# A minibinder against a biotin carboxyl carrier protein

The target is the acetyl-CoA carboxylase biotin carboxyl carrier protein subunit from Lewinellaceae.

Target sequence: MNNNLKILVNDQWEWDAASIGEADLIPDGDNRFHLIRGGKTYHAELLAADLDNRSYTIRIGGENFTVRLENELDQLINQMGLKAGKAHVMKDVRAPMPGLVLQLLVNPGDKVAKDDPLLILEAMKMENVLKATGEGTVKSLRVKKGAVVEKGAVLLEME

Starting binder: PLGYKDMSFLEQLSYLSENGGKTFRRALRESKGKSVREVAEEVLERDYQESRLALFAVFDKLNN

A model of the two together, with the target as the first chain:
Amino acid sequence: MNNNLKILVNDQWEWDAASIGEADLIPDGDNRFHLIRGGKTYHAELLAADLDNRSYTIRIGGENFTVRLENELDQLINQMGLKAGKAHVMKDVRAPMPGLVLQLLVNPGDKVAKDDPLLILEAMKMENVLKATGEGTVKSLRVKKGAVVEKGAVLLEME
Amino acid sequence: PLGYKDMSFLEQLSYLSENGGKTFRRALRESKGKSVREVAEEVLERDYQESRLALFAVFDKLNN
Repeated sequence: MNNNLKILVNDQWEWDAASIGEADLIPDGDNRFHLIRGGKTYHAELLAADLDNRSYTIRIGGENFTVRLENELDQLINQMGLKAGKAHVMKDVRAPMPGLVLQLLVNPGDKVAKDDPLLILEAMKMENVLKATGEGTVKSLRVKKGAVVEKGAVLLEME
Repeated sequence: PLGYKDMSFLEQLSYLSENGGKTFRRALRESKGKSVREVAEEVLERDYQESRLALFAVFDKLNN
């Protein structure tokens, strides 16, 4: 697999990821670090990590740096604009068993397709991922993280 | 985050939902035979490695 990961700093300076040198990274508080290599030291703060966009914001000496990671193959796939061709409109999502809502993975207004994870339910000492049975749009969330639900309880309303 | 191994499982889920929700959902959809805990750890490890790489890139920028 040929991954040509490119790294862009402030959309101006570009490196291949393979050319980036490692440094010592010593924690110095929440999201703060000493960054040390070759007798040089910087105090850095990781202000943001956006995993979905592969974008990271770092502050050193009062100056902010935005770092983006790009994989050319992923960019081409996203440009193809893949659509789900056929759809079965799903009904409201109900709990298949009693359990505890550990995490909601969607918000009102989100569009979903078949097999998309919707929420995580803890039941029978296992984490169960409840997935969409068809396409639809989330109308509302009927439960919150931490809710204890019974079999058949409505978890999500669909439009 | 760089300290994700010190986070409880529930803290990990919250972080992923807020900072990598699309990535986490895709990983959950595509996983086979992996627990939610295993998938969460894999995505958090990617976040950890990419965060480190970003910091090192800024170091290189400052010394270039």

Every structure and change in binding described here comes from a computational model assessing predicted interfaces, not from measurement.

## The first helix, its adjoining loop and the tail

Round 1 makes the binder mutations L13→I, S14→D and N63→D. Originally, L13 rests against target Q103 and I120, S14 hydrogen-bonds to target K145, and N63 to target K40 and Y42. Carrying these mutations, the binder forms a predicted interaction that roughly matches that of the starting design, which remains the running best. D14 forms a salt bridge with target K145, and D63 with target R37 and K40, but losing the contacts with target I120 and Y42 may offset those gains.

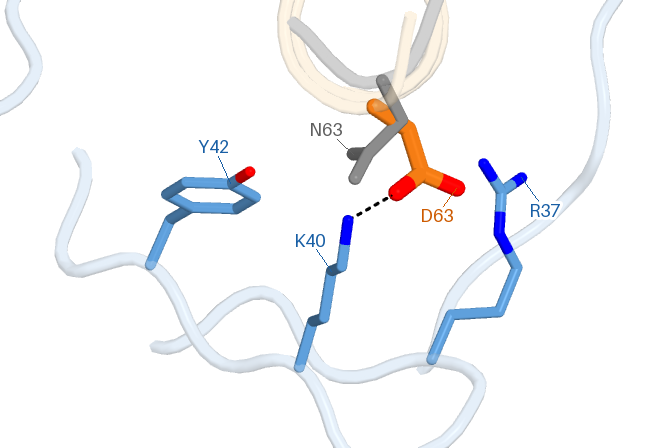
N63→D beside target R37, K40 and Y42, with the old side chain gray, the new one orange and target residues blue. Throughout, dashed lines are the polar contacts of just the one model drawn; the discussion ignores those that don't recur across predictions.

Round 2 tries G20→H, K22→E and D47→E. Binder G20 grazes target L51 and D52, K22 holds target D52, and D47 lies against target L51. In the model, this set seems to hurt binding. H20 reaches target A49 and L51, but the backbone hydrogen bonds from binder N19, G21 and T23 disappear, suggesting that the loop no longer sits snugly.

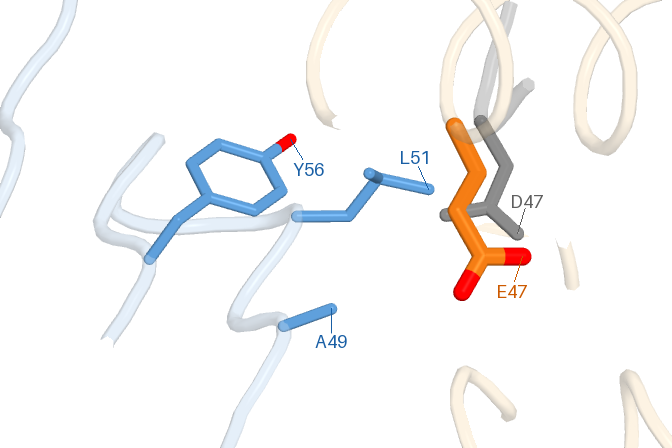
D47→E near target A49, L51 and Y56.

## The third helix and the hydrophobic surface

Round 3 introduces L55→Q, F56→M and F59→R. All three original side chains touch target L35, with L55 also meeting target L25 and I58, and F59 target I36, R37 and Y42. Were the binder to take these on, the expected result would be a large loss of binding. The model finds no reliable placement for it, plausibly because polar groups are costly to bury against this hydrophobic patch.

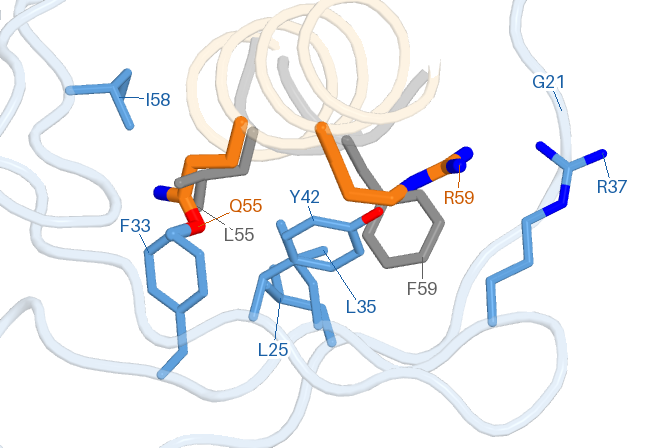
F59→R and L55→Q among target L25, L35, R37, Y42 and I58.

Round 4 combines L13→H, R25→Y, D47→F and F56→L. Besides revisiting positions 13 and 47, it replaces an arginine paired with target D116 and a ring lying on target E22, A23 and L35. The variant's modelled grip is looser than before. F47 spreads over target A49, L51 and Y56, and L56 meets target I20 and A23, but H13 and Y25 find no stable partner. The first helix sheds other contacts too, which probably outweighs the added packing.

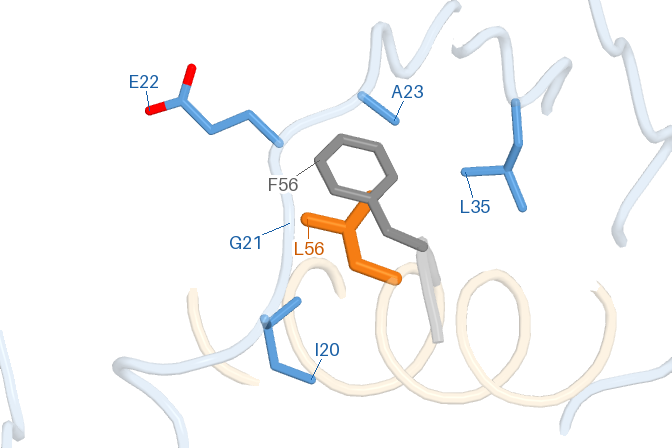
F56→L beside target I20, E22, A23 and L35.

Round 5 tests L10→Q, L55→V and F59→W. Binder L10 touches target L102, while L55 and F59 share target L35. Together the mutations weaken predicted binding, and the arrangement of the complex becomes uncertain. Valine and tryptophan are still hydrophobic, so shape may matter here, although the polar Q10 could equally be responsible.

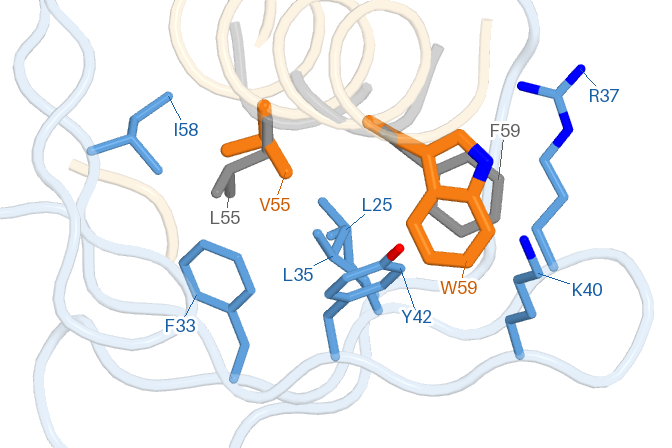
F59→W and L55→V with target L25, F33, L35, Y42 and I58.

Round 6 brings V36→F, A57→N, F59→Y and L62→Y. Binder V36 contacts target I120 and E127, A57 brushes target I7 and W15, and both F59 and L62 meet target Y42, with L62 also touching target I60 and F65. Computed binding strength seems far lower than for the running best, and no dependable structure emerges. Every replacement is larger, so crowding is a reasonable guess.

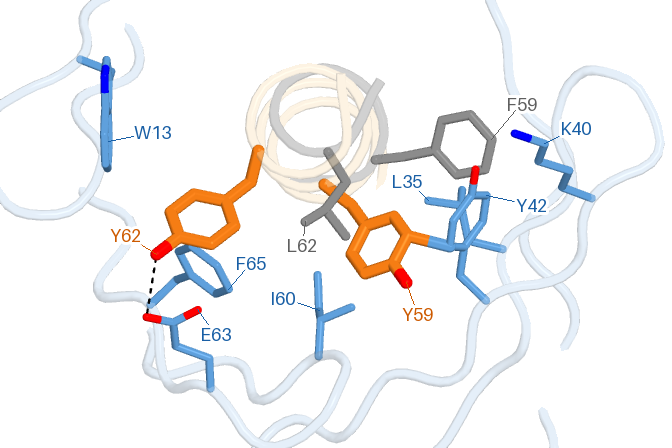
F59→Y and L62→Y among target L35, Y42, I60 and F65.

## The polar rim and the flanks of the third helix

Round 7 applies L2→A, K22→W, R25→Q and N63→R. The old residues engage, respectively, target F33, D52, D116, and K40 with Y42. With these mutations, the binder's predicted interaction is far weaker than that of the running best. Its new contacts cannot be assigned with confidence, but disturbing several separate attachment points at once may be the cause.

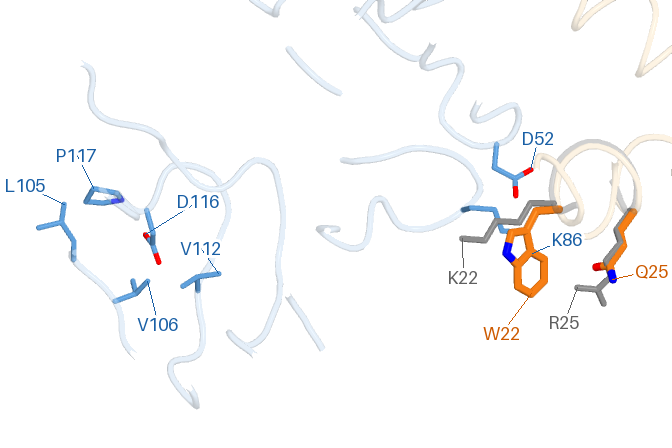
R25→Q and K22→W near target D52, L105, D116 and P117.

Round 8 makes G20→F, L53→R and A57→S. Binder L53 nestles against target I7 and I20, whereas G20 and A57 touch the target only lightly. This combination seems to hurt modelled binding badly, leaving no trustworthy complex. A charged arginine facing isoleucines is a likely culprit, though the bulky F20 may contribute.

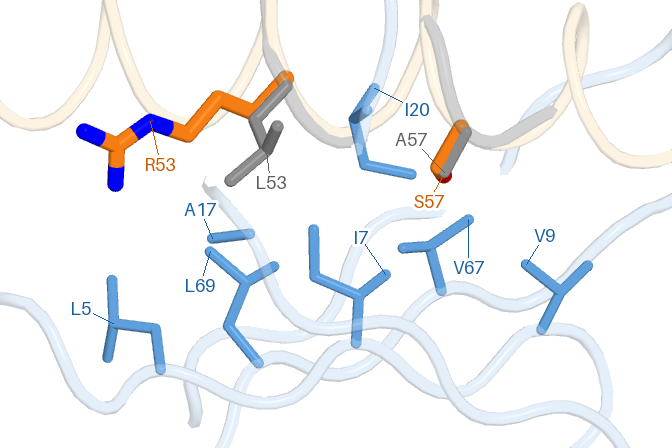
L53→R and A57→S facing target I7, V9, A17 and I20.

Round 9 tries T23→A, E50→D and F56→E. Binder T23 hydrogen-bonds to target D52, E50 engages target R54, Y56 and L69, and F56 covers target E22, A23 and L35. Were the binder to adopt them, the predicted result would be little change in binding, so the running best stands. Binder A23 keeps the backbone bond, D50 keeps the glutamate's partners, and E56 gives up target L35 but bonds to the backbone of target A23. Position 56 may therefore be exposed enough to accept a charge.

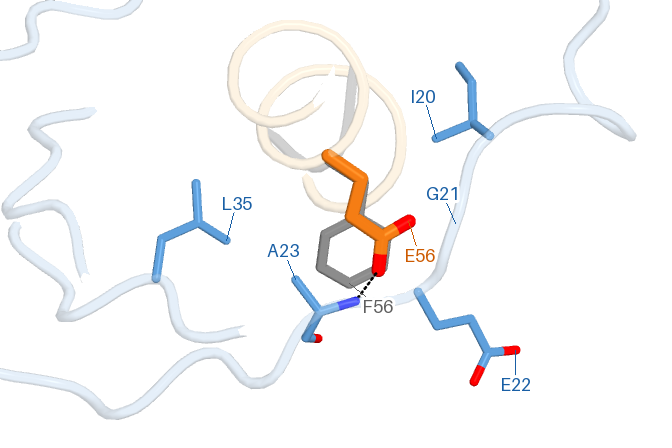
F56→E beside target G21, E22, A23 and L35.

## Around target L51 and R37

Round 10 introduces V43→L, R46→L and D60→N. Binder V43 skims target L51, and R46 bonds to that residue's backbone while lying near the like-charged target R54. Binder D60 touches target W15, bonds to the backbone of target G21 and pairs with target R37. The variant's predicted grip is tighter than before, and it becomes the running best.

L46 now presses against target L51, and N60 against target W15 and I20, while L43 still makes little contact. Exchanging charge repulsion for hydrophobic packing at position 46 is an appealing explanation, but no mutation is tested alone.

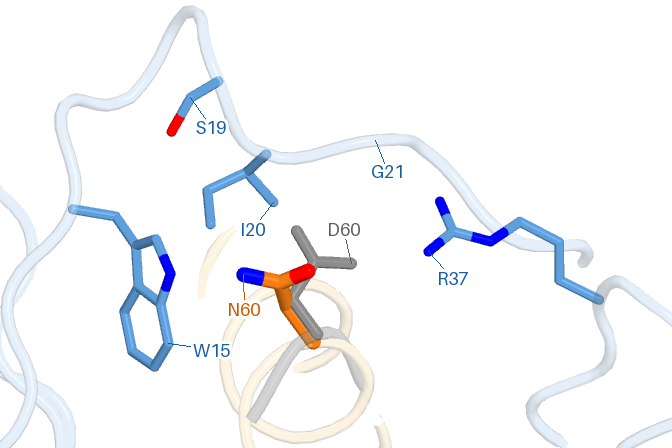
D60→N among target W15, I20, G21 and R37.

Round 11 adds G20→S, D47→E, N63→D and N64→Q. In the running best, N63 hydrogen-bonds to target K40 and Y42, and the other three make only glancing contact. The set improves computed binding and is carried forward.

S20 settles against target L51, E47 reaches target A49, and D63 forms salt bridges with target R37 and K40, while Q64 stays peripheral. An acid suits that basic pair, yet N63→D also appears in the neutral round 1, and D47→E in the unfavorable round 2. The benefit may depend on the combination.

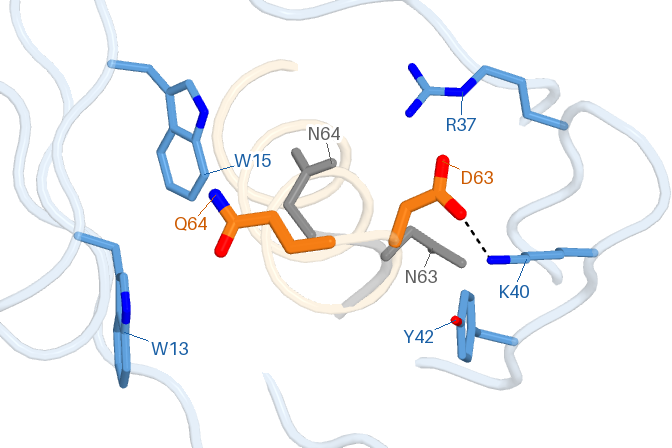
N63→D and N64→Q near target W13, W15, R37, K40 and Y42.

## The patches around target Q103 and Y56

Round 12 tests L13→I, S14→D and A54→S. Binder L13 now lies on target L102 and I120, S14 bonds to target K145, and A54 fits against target Y56 and V67. Predicted binding strength seems level with the running best, and the mutations are not kept. The small S54 preserves alanine's contacts. As in round 1, a salt bridge to target K145 appears while packing against target I120 is lost, perhaps an even trade.

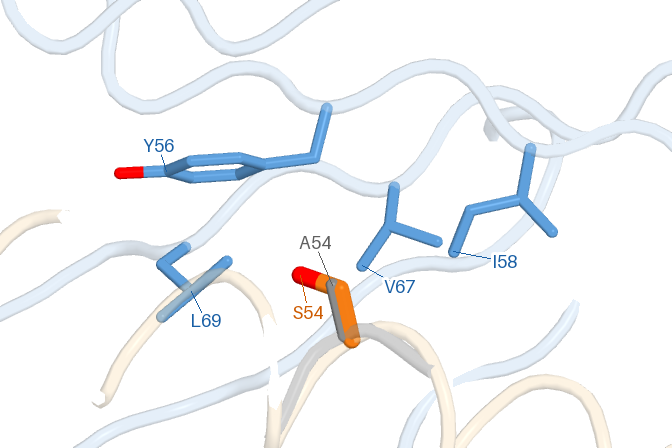
A54→S against target Y56, I58, V67 and L69.

Round 13 combines L13→S, S20→R, L28→Y and F59→M, whose original side chains touch target I120, L51, P117 and the L35 patch, respectively. Carrying them, the binder forms a far weaker modelled interaction than the running best does. Each replacement still finds partners, but M59 no longer reaches target I36, and the hydrogen bonds from binder S14 to target K145 and binder G21 to target D52 vanish. The contacts do not fully explain so large a drop.

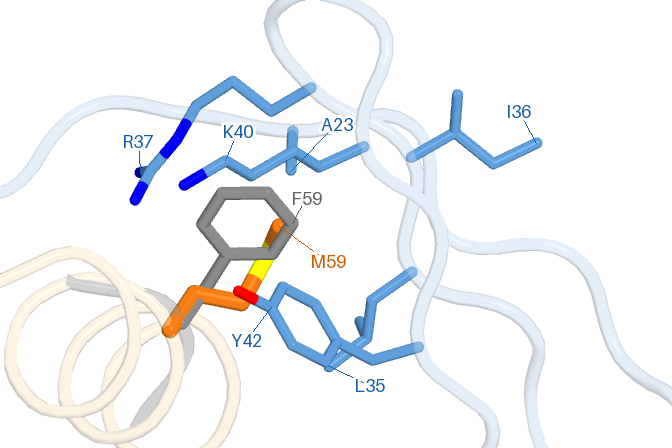
F59→M beside target A23, L35, I36, R37 and Y42.

Round 14 applies S20→N, E50→P, S51→P and F59→Y. Binder S20 touches target L51, E50 pairs with target R54, S51 skirts target Y56, and F59 occupies the target L35 patch. By prediction, these mutations seem to hurt binding severely, and the binder cannot be placed reliably. Proline lacks the amide hydrogen that helical bonding needs, so adjacent prolines probably disrupt the third helix.

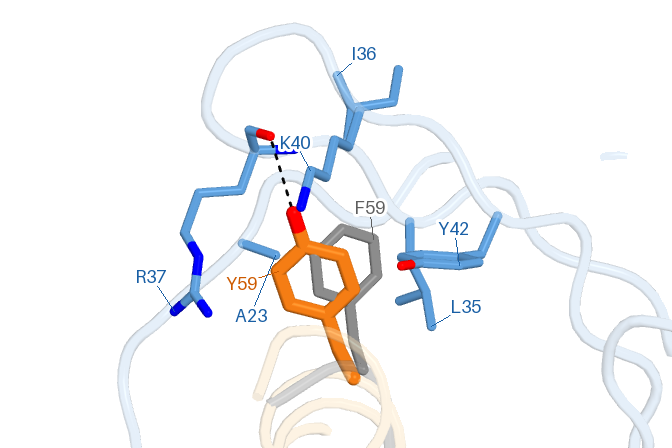
F59→Y with target L35, I36, R37, K40 and Y42.

## The second helix and the target's tryptophans

Round 15 makes R25→Y, E30→M and E50→L. Binder R25 lies along target L105 and P117, E30 touches target I77, and E50 bonds to target R54 and Y56. Were the binder to take these on, a loss of binding would be expected. M30 retains target I77, but Y25 again has no lasting contact and L50 keeps only target L69. The missing polar interactions likely account for the decline.

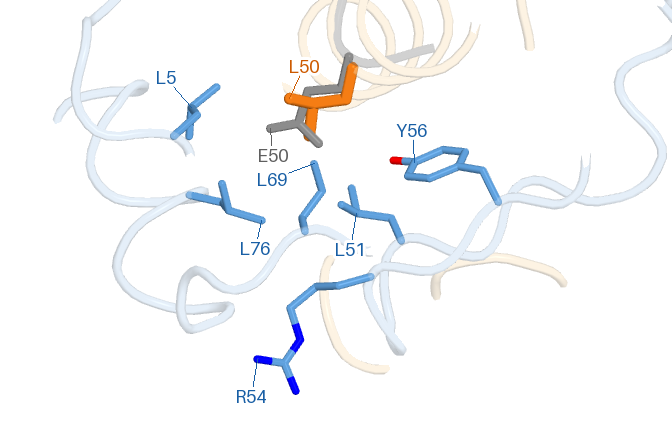
E50→L among target L51, R54, Y56 and L69.

Round 16 tries S20→H, T23→A and E30→A. Binder S20 and T23 touch target L51, T23 also bonds to target D52, and E30 meets target I77. The variant's computed grip is looser than before. H20 gains a bond to the backbone of target L51, but A30 loses contact, and target D52 loses its bonds to the threonine side chain and to binder G21. Since T23→A is tolerated in round 9, suspicion leans toward the other mutations.

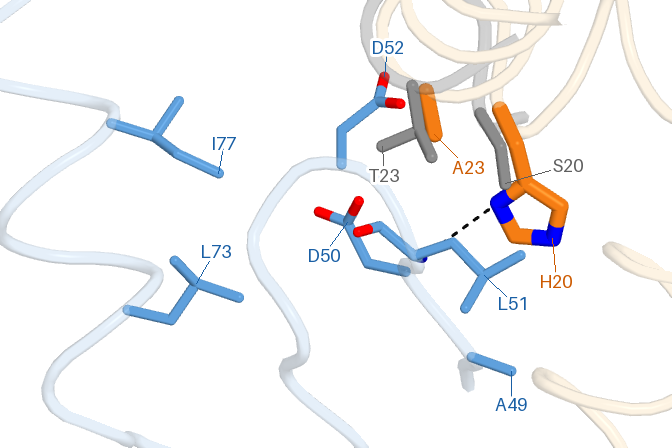
T23→A and S20→H near target D50, L51, D52 and I77.

Round 17 introduces L13→M, A57→K and K61→E. Binder L13 contacts target L102 and I120, A57 lightly touches target I7, V9, W15 and I20, and K61 lies across target W13 and W15. The mutations greatly weaken predicted binding, with no convincing bound arrangement. Lysine may be too long and charged for the hydrophobic space at position 57, and glutamate probably suits tryptophan rings less well than lysine does.

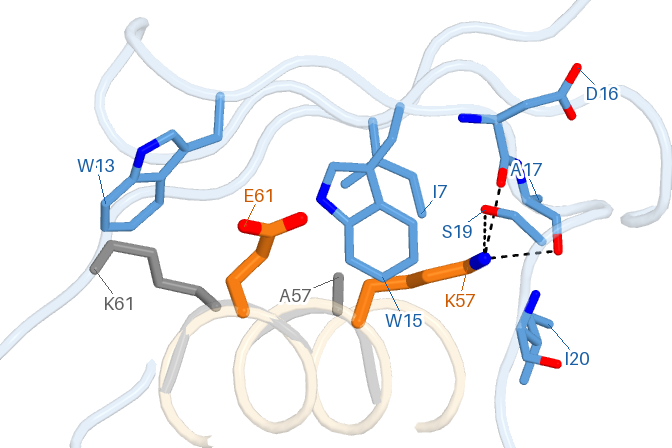
A57→K and K61→E facing target I7, W13, W15 and I20.

## What the target asks of a binder

The best design is that of round 11, carrying G20→S, V43→L, R46→L, D47→E, D60→N, N63→D and N64→Q. It is predicted to bind far better than the starting design, with a confidently modelled interface.

Final binder: PLGYKDMSFLEQLSYLSENSGKTFRRALRESKGKSVREVAEELLELEYQESRLALFAVFNKLDQ

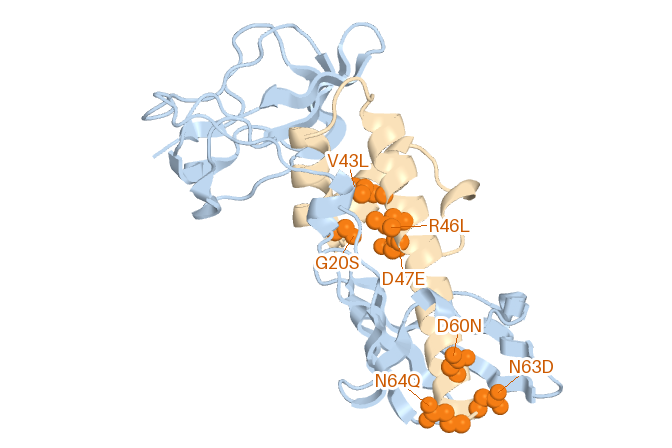
The final complex, with the target pale blue, the binder pale orange and side chains that differ from the start as orange spheres.

Because the mutations come in groups, preferences at single positions are inferences. The predictions favor an unbroken third helix whose hydrophobic L53, L55, V58, F59 and L62 cover target I7, I20, L35, Y42, I58 and F65. Every variant replacing binder F59 fares worse, even with another aromatic ring. Small residues appear to suit binder positions 54 and 57, and lysine position 61, while position 56 can accept glutamate.

Around this core, the predictions favor an acid at binder position 50 for target R54 and Y56, leucine at 46 beside target L51, and arginine at 25 along target L105 and P117. Aspartate at 63 complements target R37 and K40, though it is not shown to help alone. Leucine or isoleucine serves at binder position 13, and glycine or serine at 20 preserves the neighboring backbone bonds to target D52.

The predictions disfavor bulk in that loop, prolines within the third helix, and charged or oversized side chains in its hydrophobic core.